Nanobody design against the endoribonuclease YbeY

The target is YbeY from Alphaproteobacteria, an endoribonuclease involved in ribosomal RNA maturation.

Target sequence: MQAIPSSGEPNRQGDVSILLTDDATIARLNADHRGKSGPTNVLSFPAHESAQDWLGDIAIAHGVVMREADERSIAPRDHLIHLLIHGFLHLHGYDHIDDEDAERMEAIERRALARLDIADPYAVGGRMND

Starting nanobody: QVQLQESGGGLVQPGGSLRLSCSASGSTSNIFDLGWYRQALGKQRELVANIITGIITSYIDSVKGRFTISRDNAKNMVYLQMNSLKPEDTAVYFCNAEKLNPFSPEGLDEYWGQGTQVTVSS

Here is the predicted structure of the unmutated complex.
């Protein structure tokens, strides 16, 4: 039994706000935040240093999730959960710039996903592109 | 450091209910996974239920539909509502927290409570 955000509105989950949105909205956010064109699957927006107890925001593009899940022949729900966990780890300062950091981050993701009976997303694919 | 304190265990008849509580105190930011484990006499400790990122819940098959994990962020509490209890549920129940630490070798720090006994017996 898992709870997954499904609305197009921001949903506060403790110290994090989650927005499940469309391609157009996330493309605008991607351009504004990272200077890159087009939609992406997940964006993380860490809270300002001065914010107490607030971690930040995660935005996930429903359309990108569906297309990527179809391309990889995996359940869209499983992909969405992975992206949520991935974005959550970014809010806590994890990254995958070098191999050692990537391996640490991916190990946490695999551990969490395995408890949910979700297949290792890194078994056949490469590192997340974010 | 995180300190975990369980309560709510006890003796109950088959078919009865109990509500376990776990109070988290100390440095409770960055908690990634909160869960309940149990260990029956002579057996290995096993995961029962958990909440990942405060959002995603999971249960082992033997308790699905009978147990419900929930979290109250304002009170730093985690609960395990246990209904339709069976003798096979008899165990010491432990609260567990995994806290994110990007600078540790595993990327996580793990904390355990001292446990609370649940006994299901006629």
């Amino acid at each position: 039994m898992q709870a997954i955000p499904s609305s197009g509105e921001p949903n506060r989950q403790g110290d994090v706000s989650i927005l499940l949105t469309d391609d157009a909205t996330i493309a605008r956010l991607n351009a504004d935040h990272r200077g890159k064109s087009g939609p992406t699957n997940v964006l993380s927006f860490p809270a300002h240093e001065s914010a107490q107890d607030w971690l930040g925001d995660i935005a996930i593009a429903h359309g990108v999730v569906m297309r990527e899940a179809d391309e990889r022949s995996i359940a869209p729900r499983d992909h969405l959960i992975h992206l949520l966990i991935h974005g959550f780890l970014h809010l806590h300062g994890y990254d995958h710039i070098d191999d050692e950091d990537a391996e640490r981050m991916e190990a946490i993701e695999r551990r969490a996903l395995a408890r949910l009976d979700i297949a290792d997303p890194y078994a056949v694919g490469g590192r997340m592109n974010d | 450091q995180v300190q975990l304190q369980e309560s709510g265990g006890g003796l109950v008849q088959p078919g009865g209910s109990l509500r376990l509580s776990c109070s988290a105190s100390g440095s409770t930011s960055n908690i990634f996974d909160l869960g309940w484990y149990r260990q029956a006499l002579g057996k290995q400790r096993e995961l029962v239920a958990n909440i990942i990122t405060g959002i995603i819940t999971s249960y082992i098959d033997s308790v699905k539909g009978r147990f419900t994990i929930s979290r109250d962020n304002a009170k730093n509490m985690v609960y395990l509502q246990m209904n339709s209890l069976k003798p096979e549920d008899t165990a010491v129940y432990f609260c567990n927290a995994e806290k994110l630490n990007p600078f540790s070798p595993e990327g996580l720090d793990e904390y355990w409570g001292q446990g609370t006994q649940v006994t299901v017996s006629s």

The site on the target is a largely helical surface, with hydrophobic I81, L84, I85, F88, L89, I108, A112 and L116 alongside basic R104, R111 and R115. H92, G93 and Y94 form a helix end and its adjoining loop. Numbering is sequential along each chain, not an antibody scheme. All structures and binding effects here are computed, not measured. Each design is made from and compared with the reference, the best so far, initially the starting nanobody.

1. N101->D/P102->K is predicted to improve binding and becomes the reference. In the binder's CDR3, D101 keeps the backbone hydrogen bond to target Y94, while K102 rests against Y94 as proline did and adds a backbone bond. Replacing proline frees an amide NH, which may help, though neither change is tested alone. Binder E98 also gains packing against target R111.

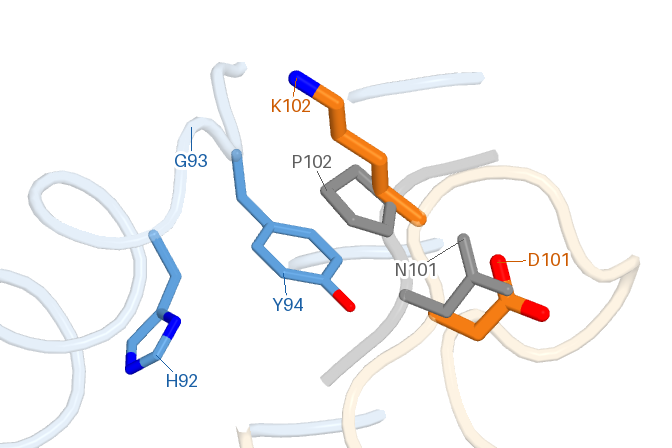
P102->K and N101->D near target H92, G93 and Y94, with old side chains gray, new ones orange and target residues blue. The close-ups each come from a single predicted structure, whose polar contacts are dashed; a bond that most other predictions lack is treated as absent in the text.

2. T57->D leaves predicted affinity about level, and the reference stays. This CDR2 threonine only grazes target M1 and Q2, and aspartate grazes M1, so the added charge finds no evident partner.

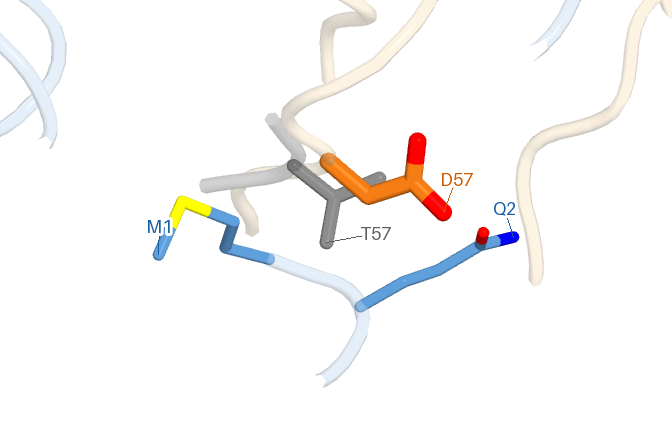
T57->D beside target M1 and Q2.

3. With L100->I, predicted affinity falls, and the change is dropped. The CDR3 leucine lies against target L89, H92, Y94 and I108, whereas isoleucine reaches only H92 and Y94. Binder D101 and K102 also lose their backbone bonds to Y94. Branching nearer the backbone probably fits this hydrophobic patch less well.

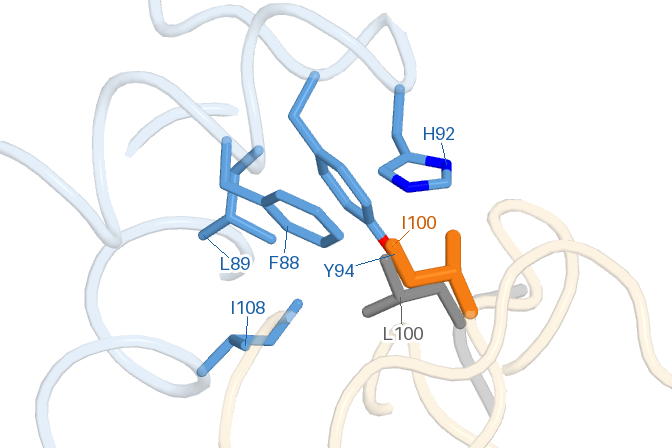
L100->I among target F88, L89, H92, Y94 and I108.

4. E98->D is predicted to bind better and is carried forward. The shorter CDR3 acid keeps the salt bridges to target R111 and R115 but gives up packing on R111. The contacts do not explain the gain; aspartate may pay less to hold its side chain in place.

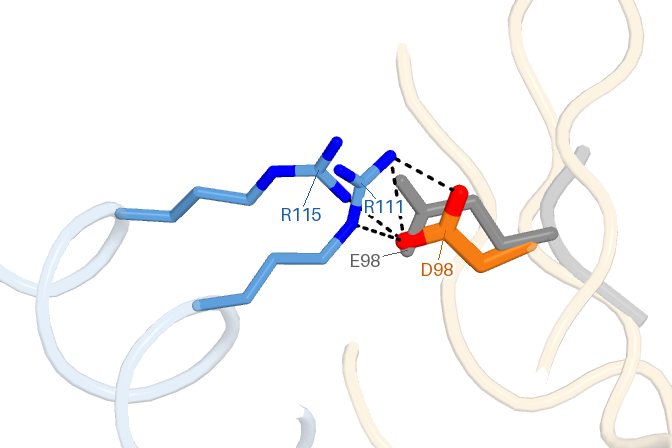
E98->D with target R111 and R115.

5. N30->T/K102->M/E110->W is predicted to impair binding and is set aside. In CDR1, T30 still touches target H92 but lacks asparagine's hydrogen bond. Binder M102 packs on target G93 and Y94 without lysine's hydrogen bonds, and W110 in CDR3 cannot replace glutamate's salt bridges to target R111 and R115. Any of these polar losses could contribute.

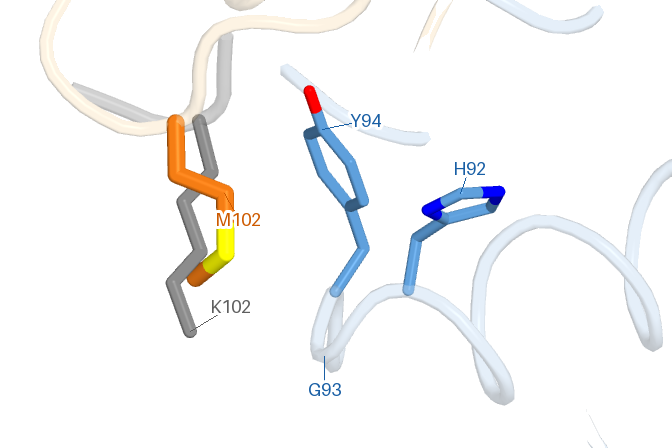
K102->M near target H92, G93 and Y94.

6. N50->D/S58->R/L108->I makes little difference to predicted binding, so the reference holds. The pose shifts. In CDR2, D50 stays marginal, while R58 packs on target L116 and bonds to its backbone. The new CDR3 isoleucine leaves target I108 and lies along R111, A112 and R115. Binder S29 gains contacts with target D15 and L55, but binder D33 loses its salt bridge to R115, so gains and losses may cancel.

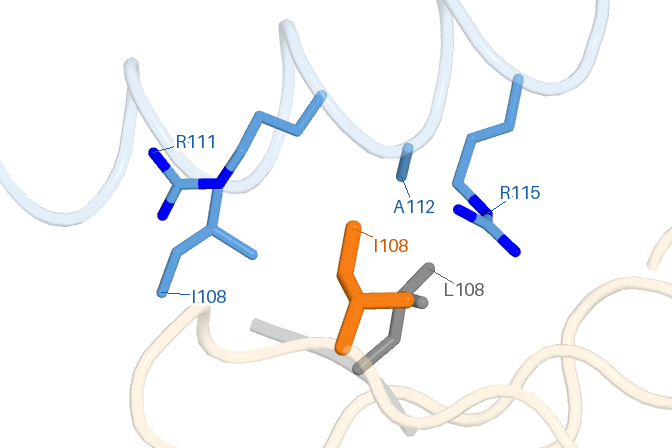
L108->I near target I108, R111, A112 and R115, with the old binder overlaid on the new pose.

7. F32->V/T57->N is predicted to bind about as well as the reference and is not kept. The CDR1 phenylalanine spans target I85, F88, L89, I108 and A112; valine meets only F88. Binder N57 has no lasting contact, and N30 loses target H92. New contacts from binder S29, T53 and I55, to target H92, I85 and I18 respectively, may compensate.

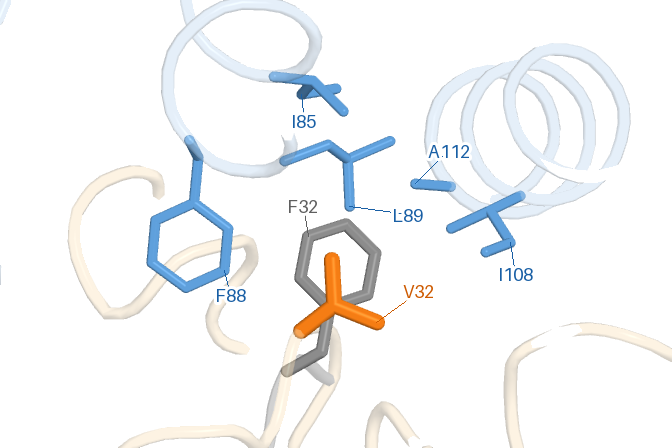
F32->V among target I85, F88, L89, I108 and A112.

8. For P105->T/G107->P/L108->V, predicted affinity holds steady and the reference is unchanged. The CDR3 backbone loses hydrogen bonds from position 105 to target R104 and from 107 to target Y94. Binder P107 instead packs on target A107 and I108, and V108 keeps leucine's partners. Nonpolar contact may offset the lost bonds.

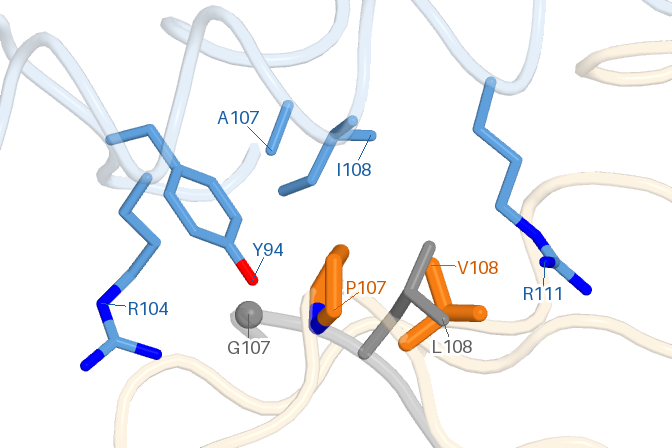
G107->P and L108->V near target Y94, R104, A107, I108 and R111.

9. With S29->F/F32->I/T53->I, predicted affinity rises, giving a new reference. In CDR1, F29 reaches target W54, L55 and H92, where serine had no stable contact, while the smaller I32 keeps only F88 and L89. In CDR2, I53 extends threonine's contact with target F88 to L84 and I85. Binder L100 also gains F88. Broader hydrophobic coverage is a plausible cause, but the credit cannot be divided among the changes.

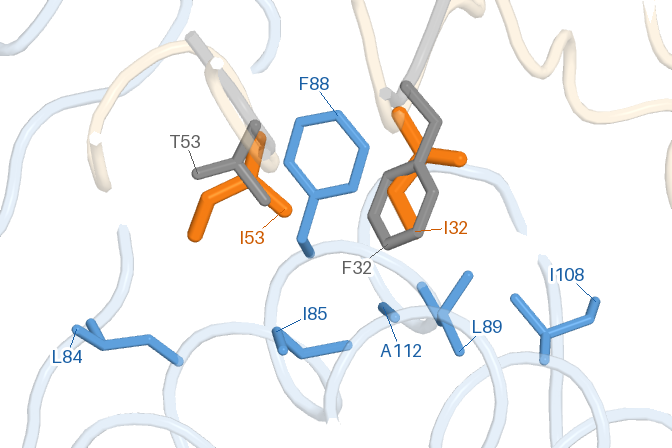
F32->I and T53->I among target L84, I85, F88, L89, I108 and A112.

10. F29->M/I52->M/K102->M has no clear effect on predicted binding and is not adopted. Binder M29 keeps target L55 but loses W54 and H92. In CDR2, M52 retains isoleucine's contacts with target I85, A112 and L116 and adds R115. Binder M102 makes backbone bonds to target Y94 and R104, suggesting that the Y94 bond does not require lysine.

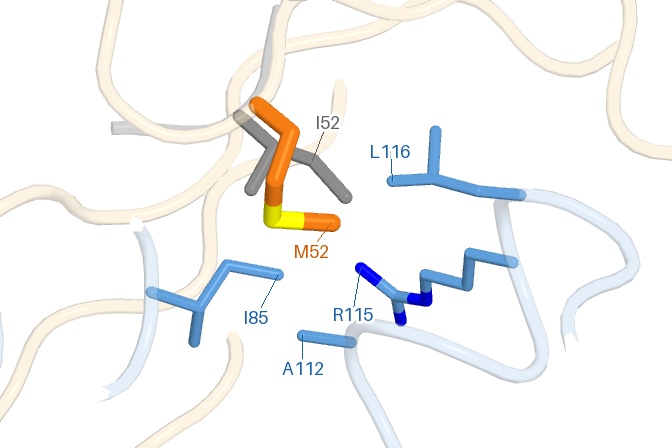
I52->M near target I85, A112, R115 and L116.

11. I56->Y/G107->K is predicted to bind far worse and is discarded. The CDR2 isoleucine touches target M1, I81 and L116; tyrosine keeps only I81. Binder K107 loses glycine's backbone bond to target Y94, and D101 and K102 lose their hold on Y94 too. The ring may be too bulky, or lysine may disturb CDR3 near a basic surface; the effects are not separated.

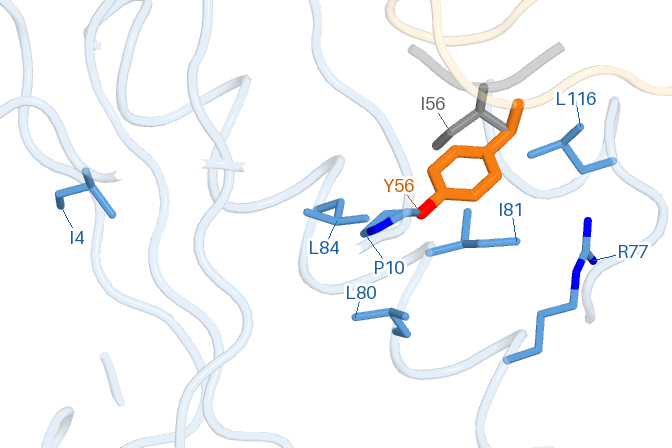
I56->Y with target residues including I81, L84 and L116.

12. S104->D/E110->Q lowers predicted affinity, and the reference stands. Binder position 104 only brushes target R104 with either side chain. Neutral Q110 gives up glutamate's salt bridges to target R111 and R115, and binder L100 and K102 lose their F88 packing and Y94 bond, respectively. Design 5 also removes this acid and is predicted to bind worse, which implicates the charge without isolating it.

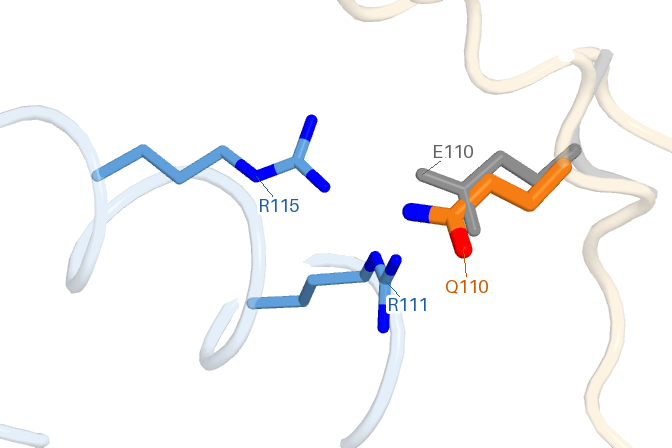
E110->Q with target R111 and R115.

13. L108->V leaves predicted binding essentially unchanged and is not retained. Valine packs on target I108 and R111 as leucine does. Binder N96 gains a hydrogen bond to target R115, while L100 loses F88 and D101 and K102 lose their Y94 bonds. Losing those bonds therefore does not always carry a predicted cost.

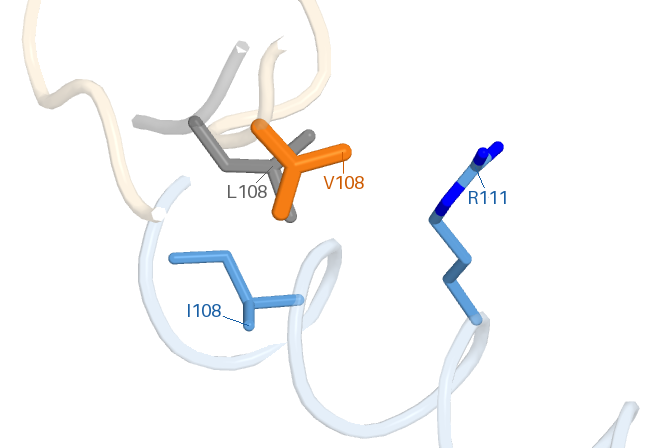
L108->V beside target I108 and R111.

14. T57->I neither raises nor lowers predicted affinity appreciably, so threonine stays. Isoleucine only skims target M1 and Q2, apparently too loosely for added hydrophobicity to matter.

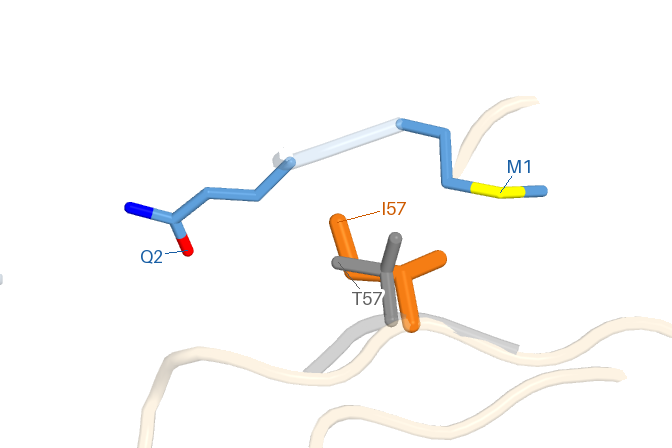
T57->I beside target M1 and Q2.

15. K99->S is predicted to bind much like the reference, which remains in place. Neither side chain at this CDR3 position makes a persistent contact with the target.

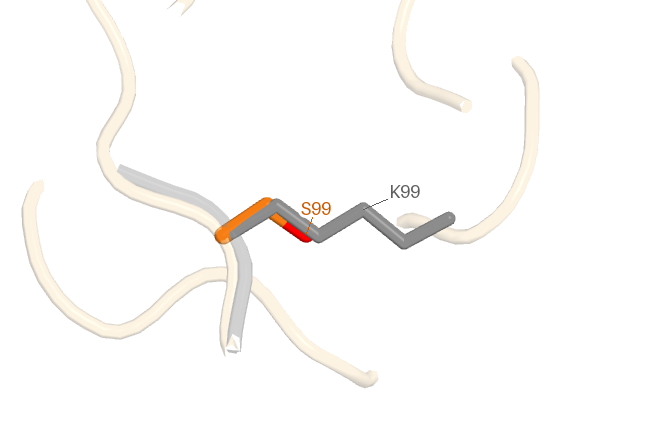
K99->S, with no target residue close enough to be drawn.

16. Combining T57->I/L108->V leaves predicted affinity about the same, and neither change is kept. Binder I57 has no stable contact, V108 stays on target I108 and R111, and the surrounding gains and losses repeat those of design 13. Pairing these neutral changes reveals no benefit.

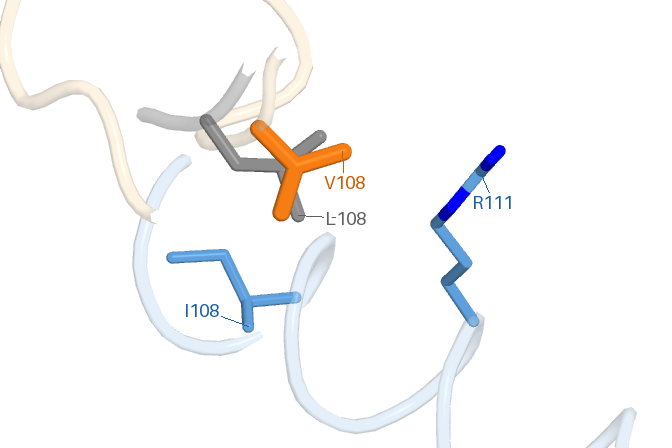
L108->V next to target I108 and R111.

17. With I53->L, predicted affinity falls sharply, and isoleucine is retained. Leucine keeps target L84 and F88 but loses I85. Binder I52, I56 and D101 lose their contacts with target A112, L116 and Y94, respectively, although N96 gains a bond to R115. Since the side chains are isomers, shape is the likely cause: isoleucine's branching may seat CDR2 more snugly against the helices.

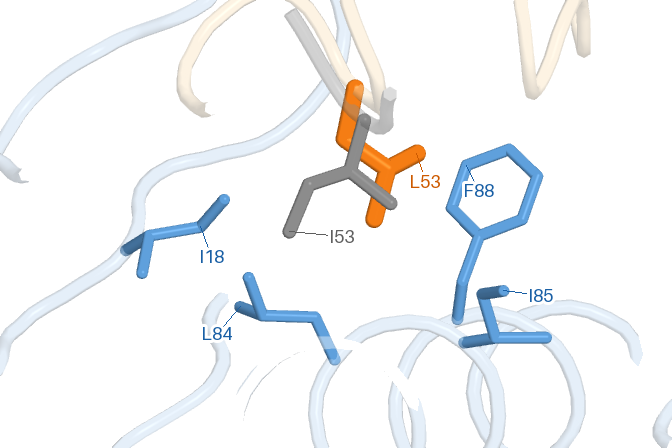
I53->L near target I18, L84, I85 and F88, with the old binder overlaid on the new pose.

Design 9 is the best overall. It carries S29->F/F32->I/T53->I/E98->D/N101->D/P102->K and is predicted to bind far better than the start, with a confidently modelled interface.

Final nanobody: QVQLQESGGGLVQPGGSLRLSCSASGSTFNIIDLGWYRQALGKQRELVANIIIGIITSYIDSVKGRFTISRDNAKNMVYLQMNSLKPEDTAVYFCNADKLDKFSPEGLDEYWGQGTQVTVSS

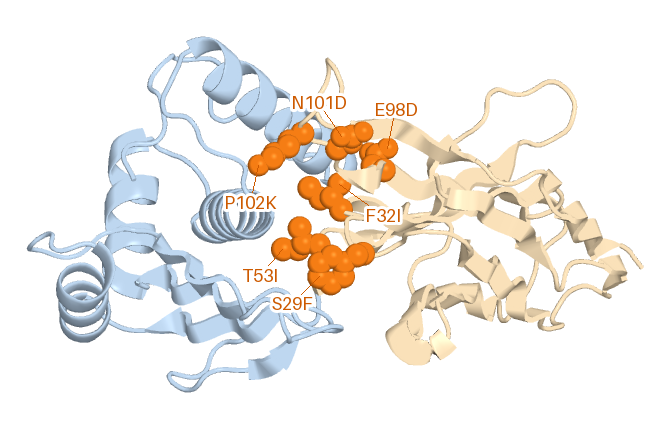
The final complex, with the target pale blue, the binder pale orange and side chains that differ from the start as orange spheres.

The predictions favor a binder that covers the target's hydrophobic helices with closely fitted aliphatic side chains. Binder I53 on target L84, I85 and F88 and binder L100 around target L89, H92 and Y94 are the clearest cases, since swapping either for its isomer impairs predicted binding. Binder I32, I52 and I56 complete this surface, and F29 extends it to target W54 and L55.

Around that core, the predictions favor acids facing target R111 and R115: aspartate at binder 98, supported by D33 and E110. Binder N30 bonds to target H92, and the backbone of binder 101, 102 and 107 engages target Y94, with D101/K102 preferred to the starting pair. Binder 57 and 99 tolerate the changes tried, and 108 accepts valine. Avoid L53, I100 and the Y56/K107 pair, and be wary of removing the charge at 110.